Scientist: Which surface does this nanobody cover? Its target is a bacterial putative addiction module antidote protein.

The target sequence is: MTLETMPFDIAEHLNTPEEIREFLQEVAATGDESDFIHALSTAARAKGMTEIAKKVGVTRSSLYRSLAKSGNPRFSTIYKVTKALGVKLVVV

The starting binder, numbered sequentially along its chain, is: EVQLVESGGGLVQPGRSLTLSCAASGFTIGHDALGWYRQAPGKQRELVAAIYARFTKYADSVKGRFTISRDNAKNSIYLQMNSLRPEDTALYYCAAYDGETLESYWGQGTQVTVSS

Colleague: It covers the target's loop around Phe8 and a helical surface bearing hydrophobic Ile10, Phe23 and Val27, along with polar Asp35, His38 and Lys69. All structures and binding effects here are computed, not measured.

Scientist: Does mutating the binder's Tyr97 to Gln tend to improve or spoil binding?

Colleague: It is predicted to improve it. This CDR3 position keeps touching the target's Phe8 and trades contact with Arg45 for a hydrogen bond to Asp9, which may suit a slim amide. Gln97 is carried forward.

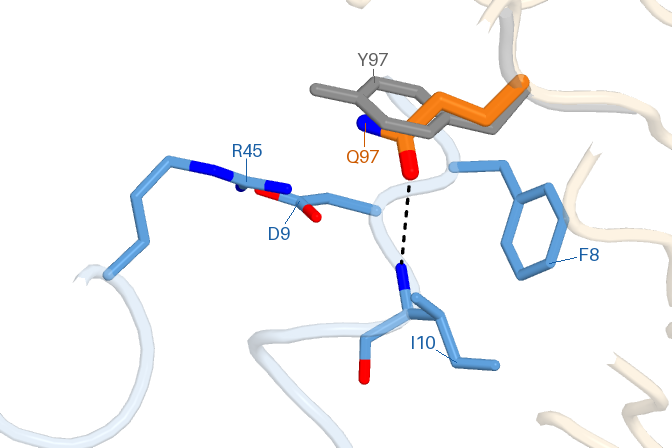
Tyr97 to Gln, with the old side chain gray, the new one orange, and target Phe8, Asp9 and Arg45 blue. Dashes in these pictures mark polar contacts in a single prediction; the description keeps to bonds found in a majority of the models.

Scientist: What does Phe55 to Val do to affinity?

Colleague: It lowers predicted affinity relative to the best design so far. The CDR2 ring lies against the target's Ile10, Leu14, Phe23 and Glu26. Valine reaches only the last two, probably leaving hydrophobic surface uncovered.

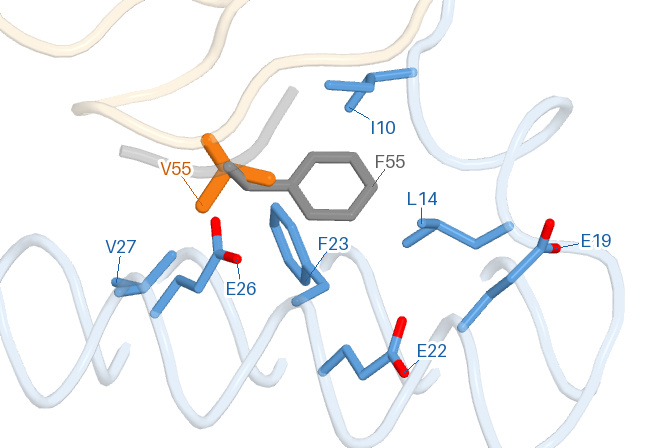
Phe55 to Val, with target Ile10, Leu14, Phe23 and Glu26.

Scientist: After Arg54 to Leu together with Phe55 to Val, how well does it bind?

Colleague: Less well, the prediction says. Leu54 still touches the target's Thr30 but cannot keep arginine's salt bridge to Glu26, while Val55 again misses target Ile10 and Leu14. Either loss could contribute.

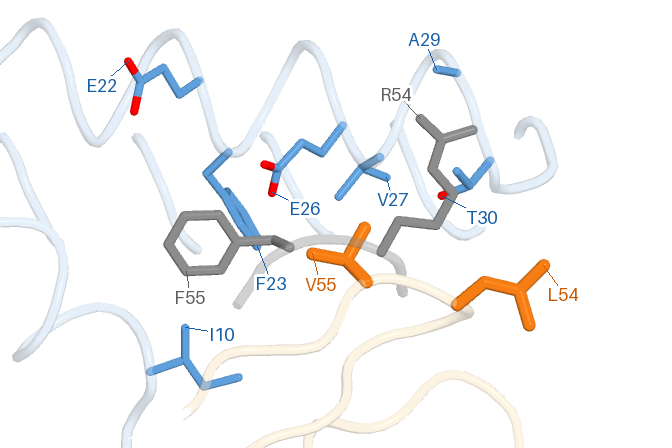
Arg54 to Leu and Phe55 to Val, with target Glu26, Val27 and Thr30.

Scientist: Phe55 to Leu: good idea or bad?

Colleague: Bad; predicted binding drops sharply. The variant has no reliable placement on the target. Leucine is hydrophobic too, so the ring's flat shape may matter.

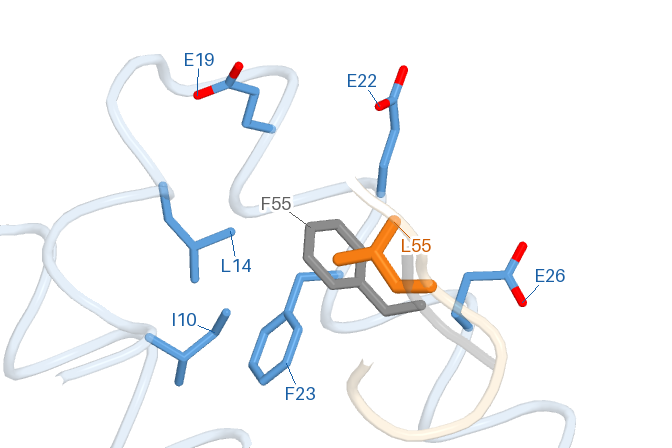
Phe55 to Leu, with target Ile10, Leu14 and Phe23.

Scientist: Would Ser104 to Tyr improve or spoil binding?

Colleague: It is expected to spoil it. Both side chains touch the target's Pro7 and Phe8, but only serine hydrogen-bonds to the Phe8 backbone. Tyrosine's hydroxyl probably sits too far out from CDR3.

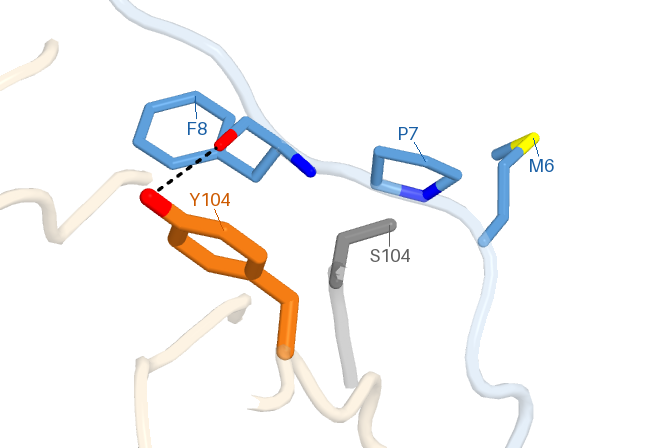
Ser104 to Tyr, with target Met6, Pro7 and Phe8.

Scientist: What do Leu34 to Glu and Ala95 to Trp do to affinity?

Colleague: Together they lower computed affinity. In CDR1, Leu34 only grazes the target's Phe8, and glutamate makes no lasting contact. Trp95 still meets Phe8, but the binder's Ala33 and Gln97 lose it. Crowding or the new charge could be responsible.

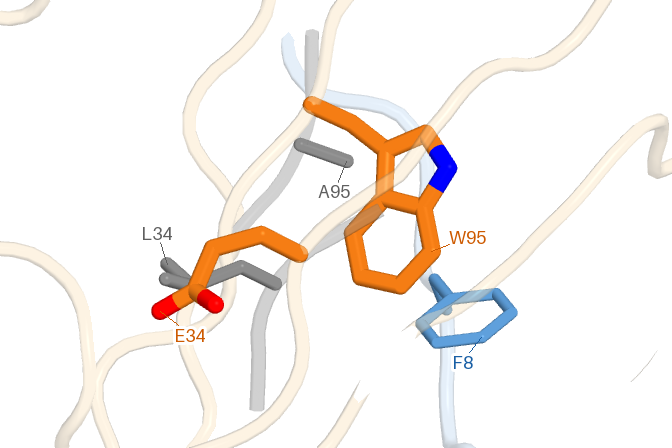
Leu34 to Glu and Ala95 to Trp, with target Phe8.

Scientist: After Phe55 to Leu plus Ser104 to Val, how well does it bind?

Colleague: Far less well, by prediction, with no dependable bound arrangement. Valine lacks serine's hydroxyl, but Leu55 alone already gives a large drop, so valine's share is unclear.

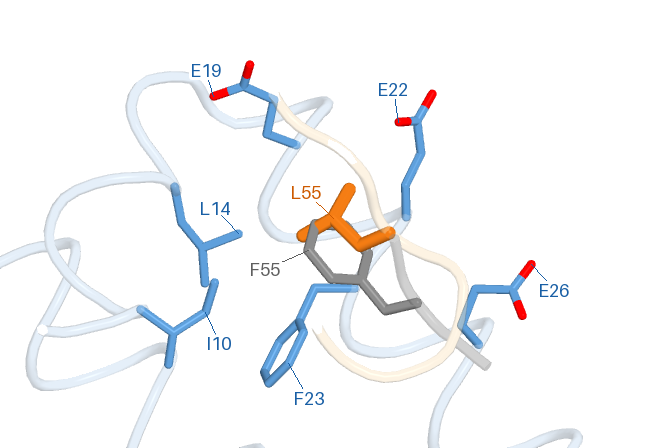
Phe55 to Leu, with target Leu14, Phe23 and Glu26.

Scientist: Glu100 to Arg with Ser104 to Arg: good idea or bad?

Colleague: Bad; modelled binding drops. In CDR3, position 100 swaps hydrogen bonds to the target's Ser70 for a salt bridge to Asp35 and contact with Lys69. Arg104 keeps the bond to the target's Phe8 backbone but packs less against that residue. Neither mutation can be singled out.

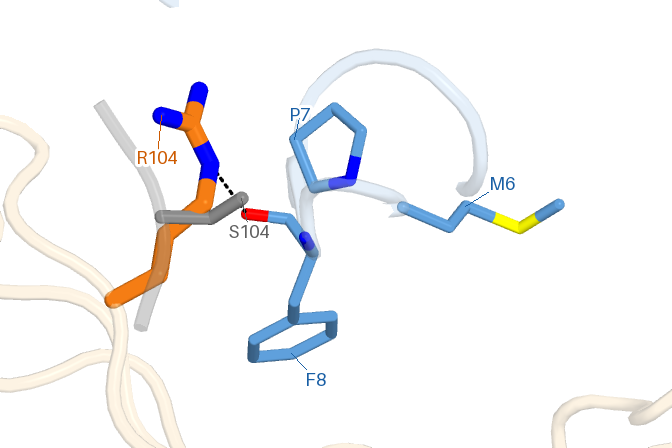
Ser104 to Arg, with target Met6, Pro7 and Phe8.

Scientist: Does Glu100 to Leu tend to improve or spoil binding?

Colleague: It seems to do neither in the predictions. Leucine gives up the hydrogen bonds to the target's Ser70 and rests against Lys69, perhaps an even trade. Glu100 stays.

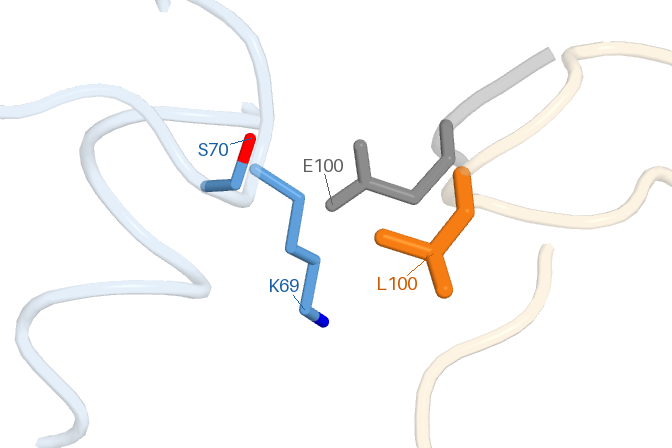
Glu100 to Leu, with target Lys69 and Ser70.

Scientist: What do Ala53 to Leu and Ser104 to Met do to affinity?

Colleague: They greatly lower predicted affinity, and no convincing complex emerges. Ala53 sits against the target's Val27, and Ser104 against its Pro7 and Phe8. Either spot may lack room for a larger side chain.

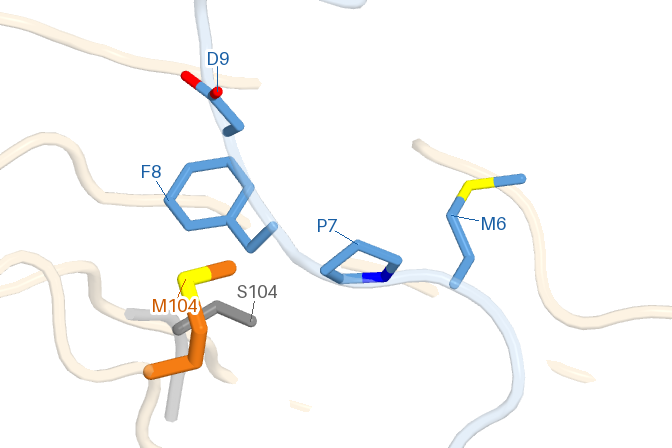
Ser104 to Met, with target Pro7, Phe8 and Asp9.

Scientist: After Ser104 to Trp alone, how well does it bind?

Colleague: It is expected to bind far less well. Its placement is too uncertain to read contacts, but a bulky indole probably cannot fit where serine bonds to the target's backbone.

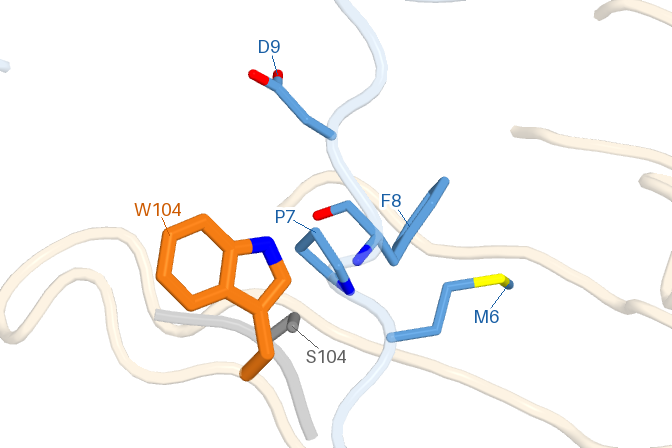
Ser104 to Trp, laid onto the earlier design's pose, with target Pro7 and Phe8.

Scientist: Gly99 to Met: good idea or bad?

Colleague: Good; predicted affinity rises greatly. Glycine offers only a backbone hydrogen bond to the target's His38. Methionine reaches from CDR3 to target Ile10, His38 and Thr42, plausibly filling empty space with a flexible hydrophobic chain. Met99 joins Gln97 in the best design so far.

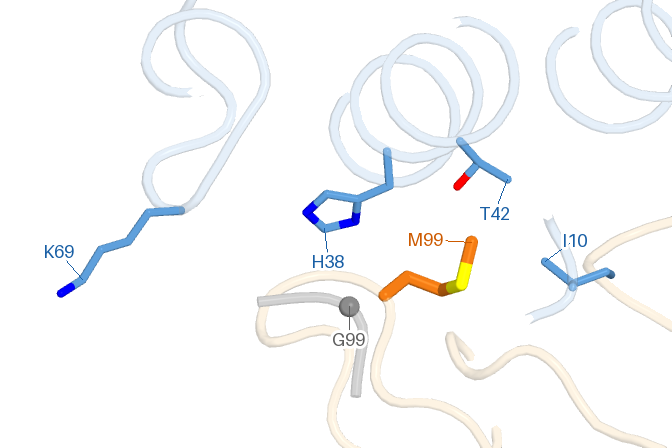
Gly99 to Met, with target Ile10, His38 and Thr42.

Scientist: Would Arg54 to Gly with Phe55 to Tyr improve or spoil binding?

Colleague: The pair is predicted to improve it. Arginine's contacts with the target's Glu26 and Thr30 give way to a hydrogen bond from glycine's backbone to Thr30. Tyrosine preserves the ring's contacts with target Ile10, Leu14, Glu22, Phe23 and Glu26. Glycine may let CDR2 settle closer, though the credit cannot be divided. Both are carried forward.

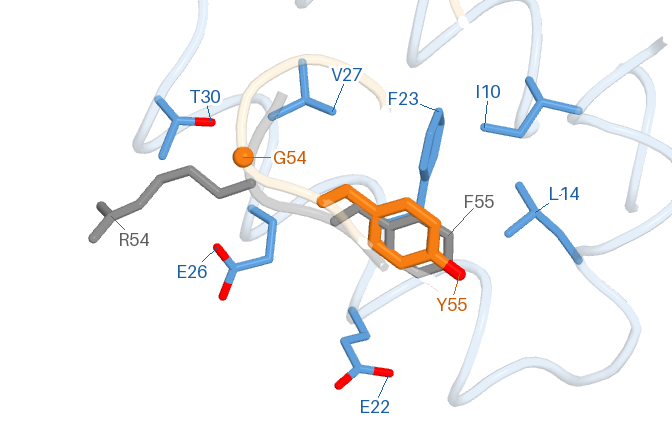
Arg54 to Gly and Phe55 to Tyr, with target Phe23, Glu26 and Thr30.

Scientist: What do Gly35 to Trp and Tyr55 to Lys do to affinity?

Colleague: They lower computed affinity steeply, leaving no trustworthy pose. The binder's Gly35 scarcely reaches the target's Phe8, but tryptophan might crowd it, while lysine replaces a ring with a charge beside hydrophobic surface. Either could be costly.

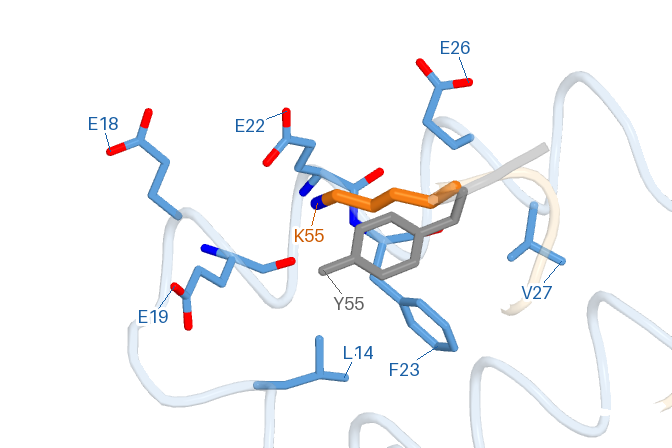
Tyr55 to Lys, laid onto the earlier design's pose, with target Leu14, Glu22 and Phe23.

Scientist: After Leu34 to Phe, how well does it bind?

Colleague: About as well as before, by prediction. Both residues merely brush the target's Phe8, so the ring seems to add nothing. Leu34 stays.

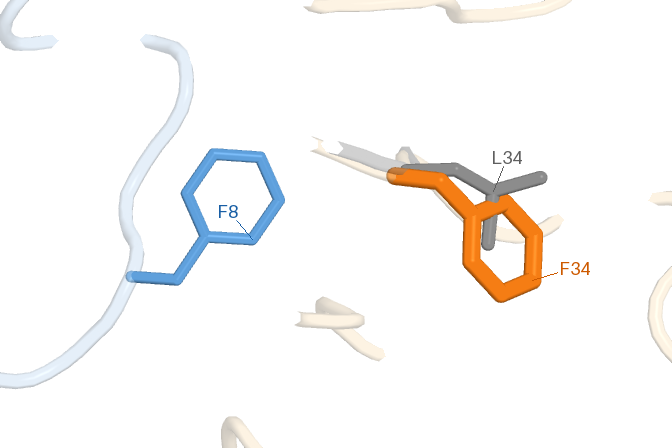
Leu34 to Phe, with target Phe8.

Scientist: Tyr55 to Asn: good idea or bad?

Colleague: Bad; modelled binding falls sharply. Of the ring's target partners, asparagine keeps only Glu22, and the binder's Tyr52 shifts from target Val27 and Asp35 to Ile10 and Leu14. A short polar side chain apparently cannot cover this patch.

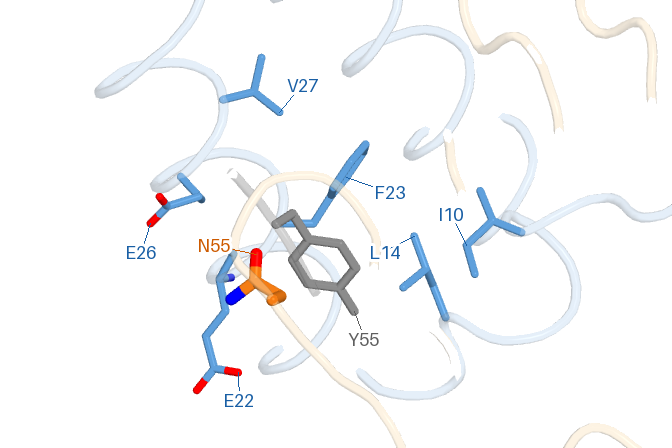
Tyr55 to Asn, with target Ile10, Leu14, Glu22 and Phe23.

Scientist: Do Tyr55 to Asp and Thr101 to Ile improve or spoil binding?

Colleague: They are predicted to spoil it. Asp55 retains only the target's Phe23 and Glu26, and the binder's Lys57 loses its salt bridge to target Glu19. Position 101 has no persistent contact either way, so the lost ring and an acid near target glutamates are likelier causes, though not isolated.

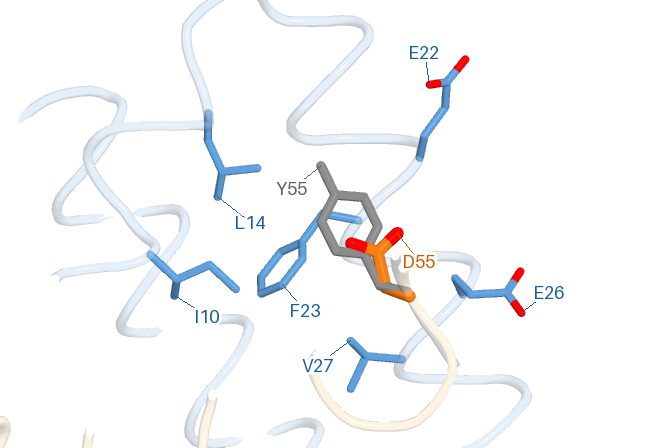
Tyr55 to Asp, with target Glu22, Phe23 and Glu26.

Scientist: Which design comes out best overall?

Colleague: The one combining Gly54, Tyr55, Gln97 and Met99, predicted to bind far better than the start: EVQLVESGGGLVQPGRSLTLSCAASGFTIGHDALGWYRQAPGKQRELVAAIYAGYTKYADSVKGRFTISRDNAKNSIYLQMNSLRPEDTALYYCAAQDMETLESYWGQGTQVTVSS

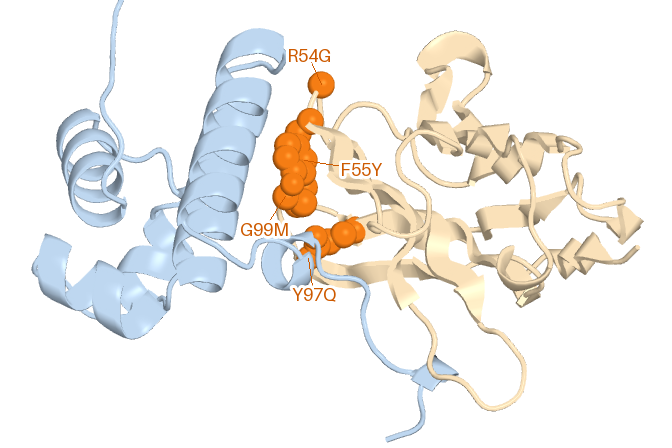
The final complex, with the target pale blue, the binder pale orange, and side chains differing from the start as orange spheres.

Scientist: What does this target want from a binder?

Colleague: The predictions favor an aromatic ring at binder position 55, over the target's Ile10, Leu14 and Phe23, with glycine beside it at 54 when that ring is tyrosine. They favor methionine at 99, reaching target Ile10 and His38. Around the target's Phe8 and Asp9, they prefer modestly sized hydrogen-bonding side chains: glutamine at 97 and serine at 104.

They tolerate leucine at binder position 100 and phenylalanine at 34 without rewarding either. They argue against losing the ring at 55, even for another hydrophobic residue, and against adding bulk at 104.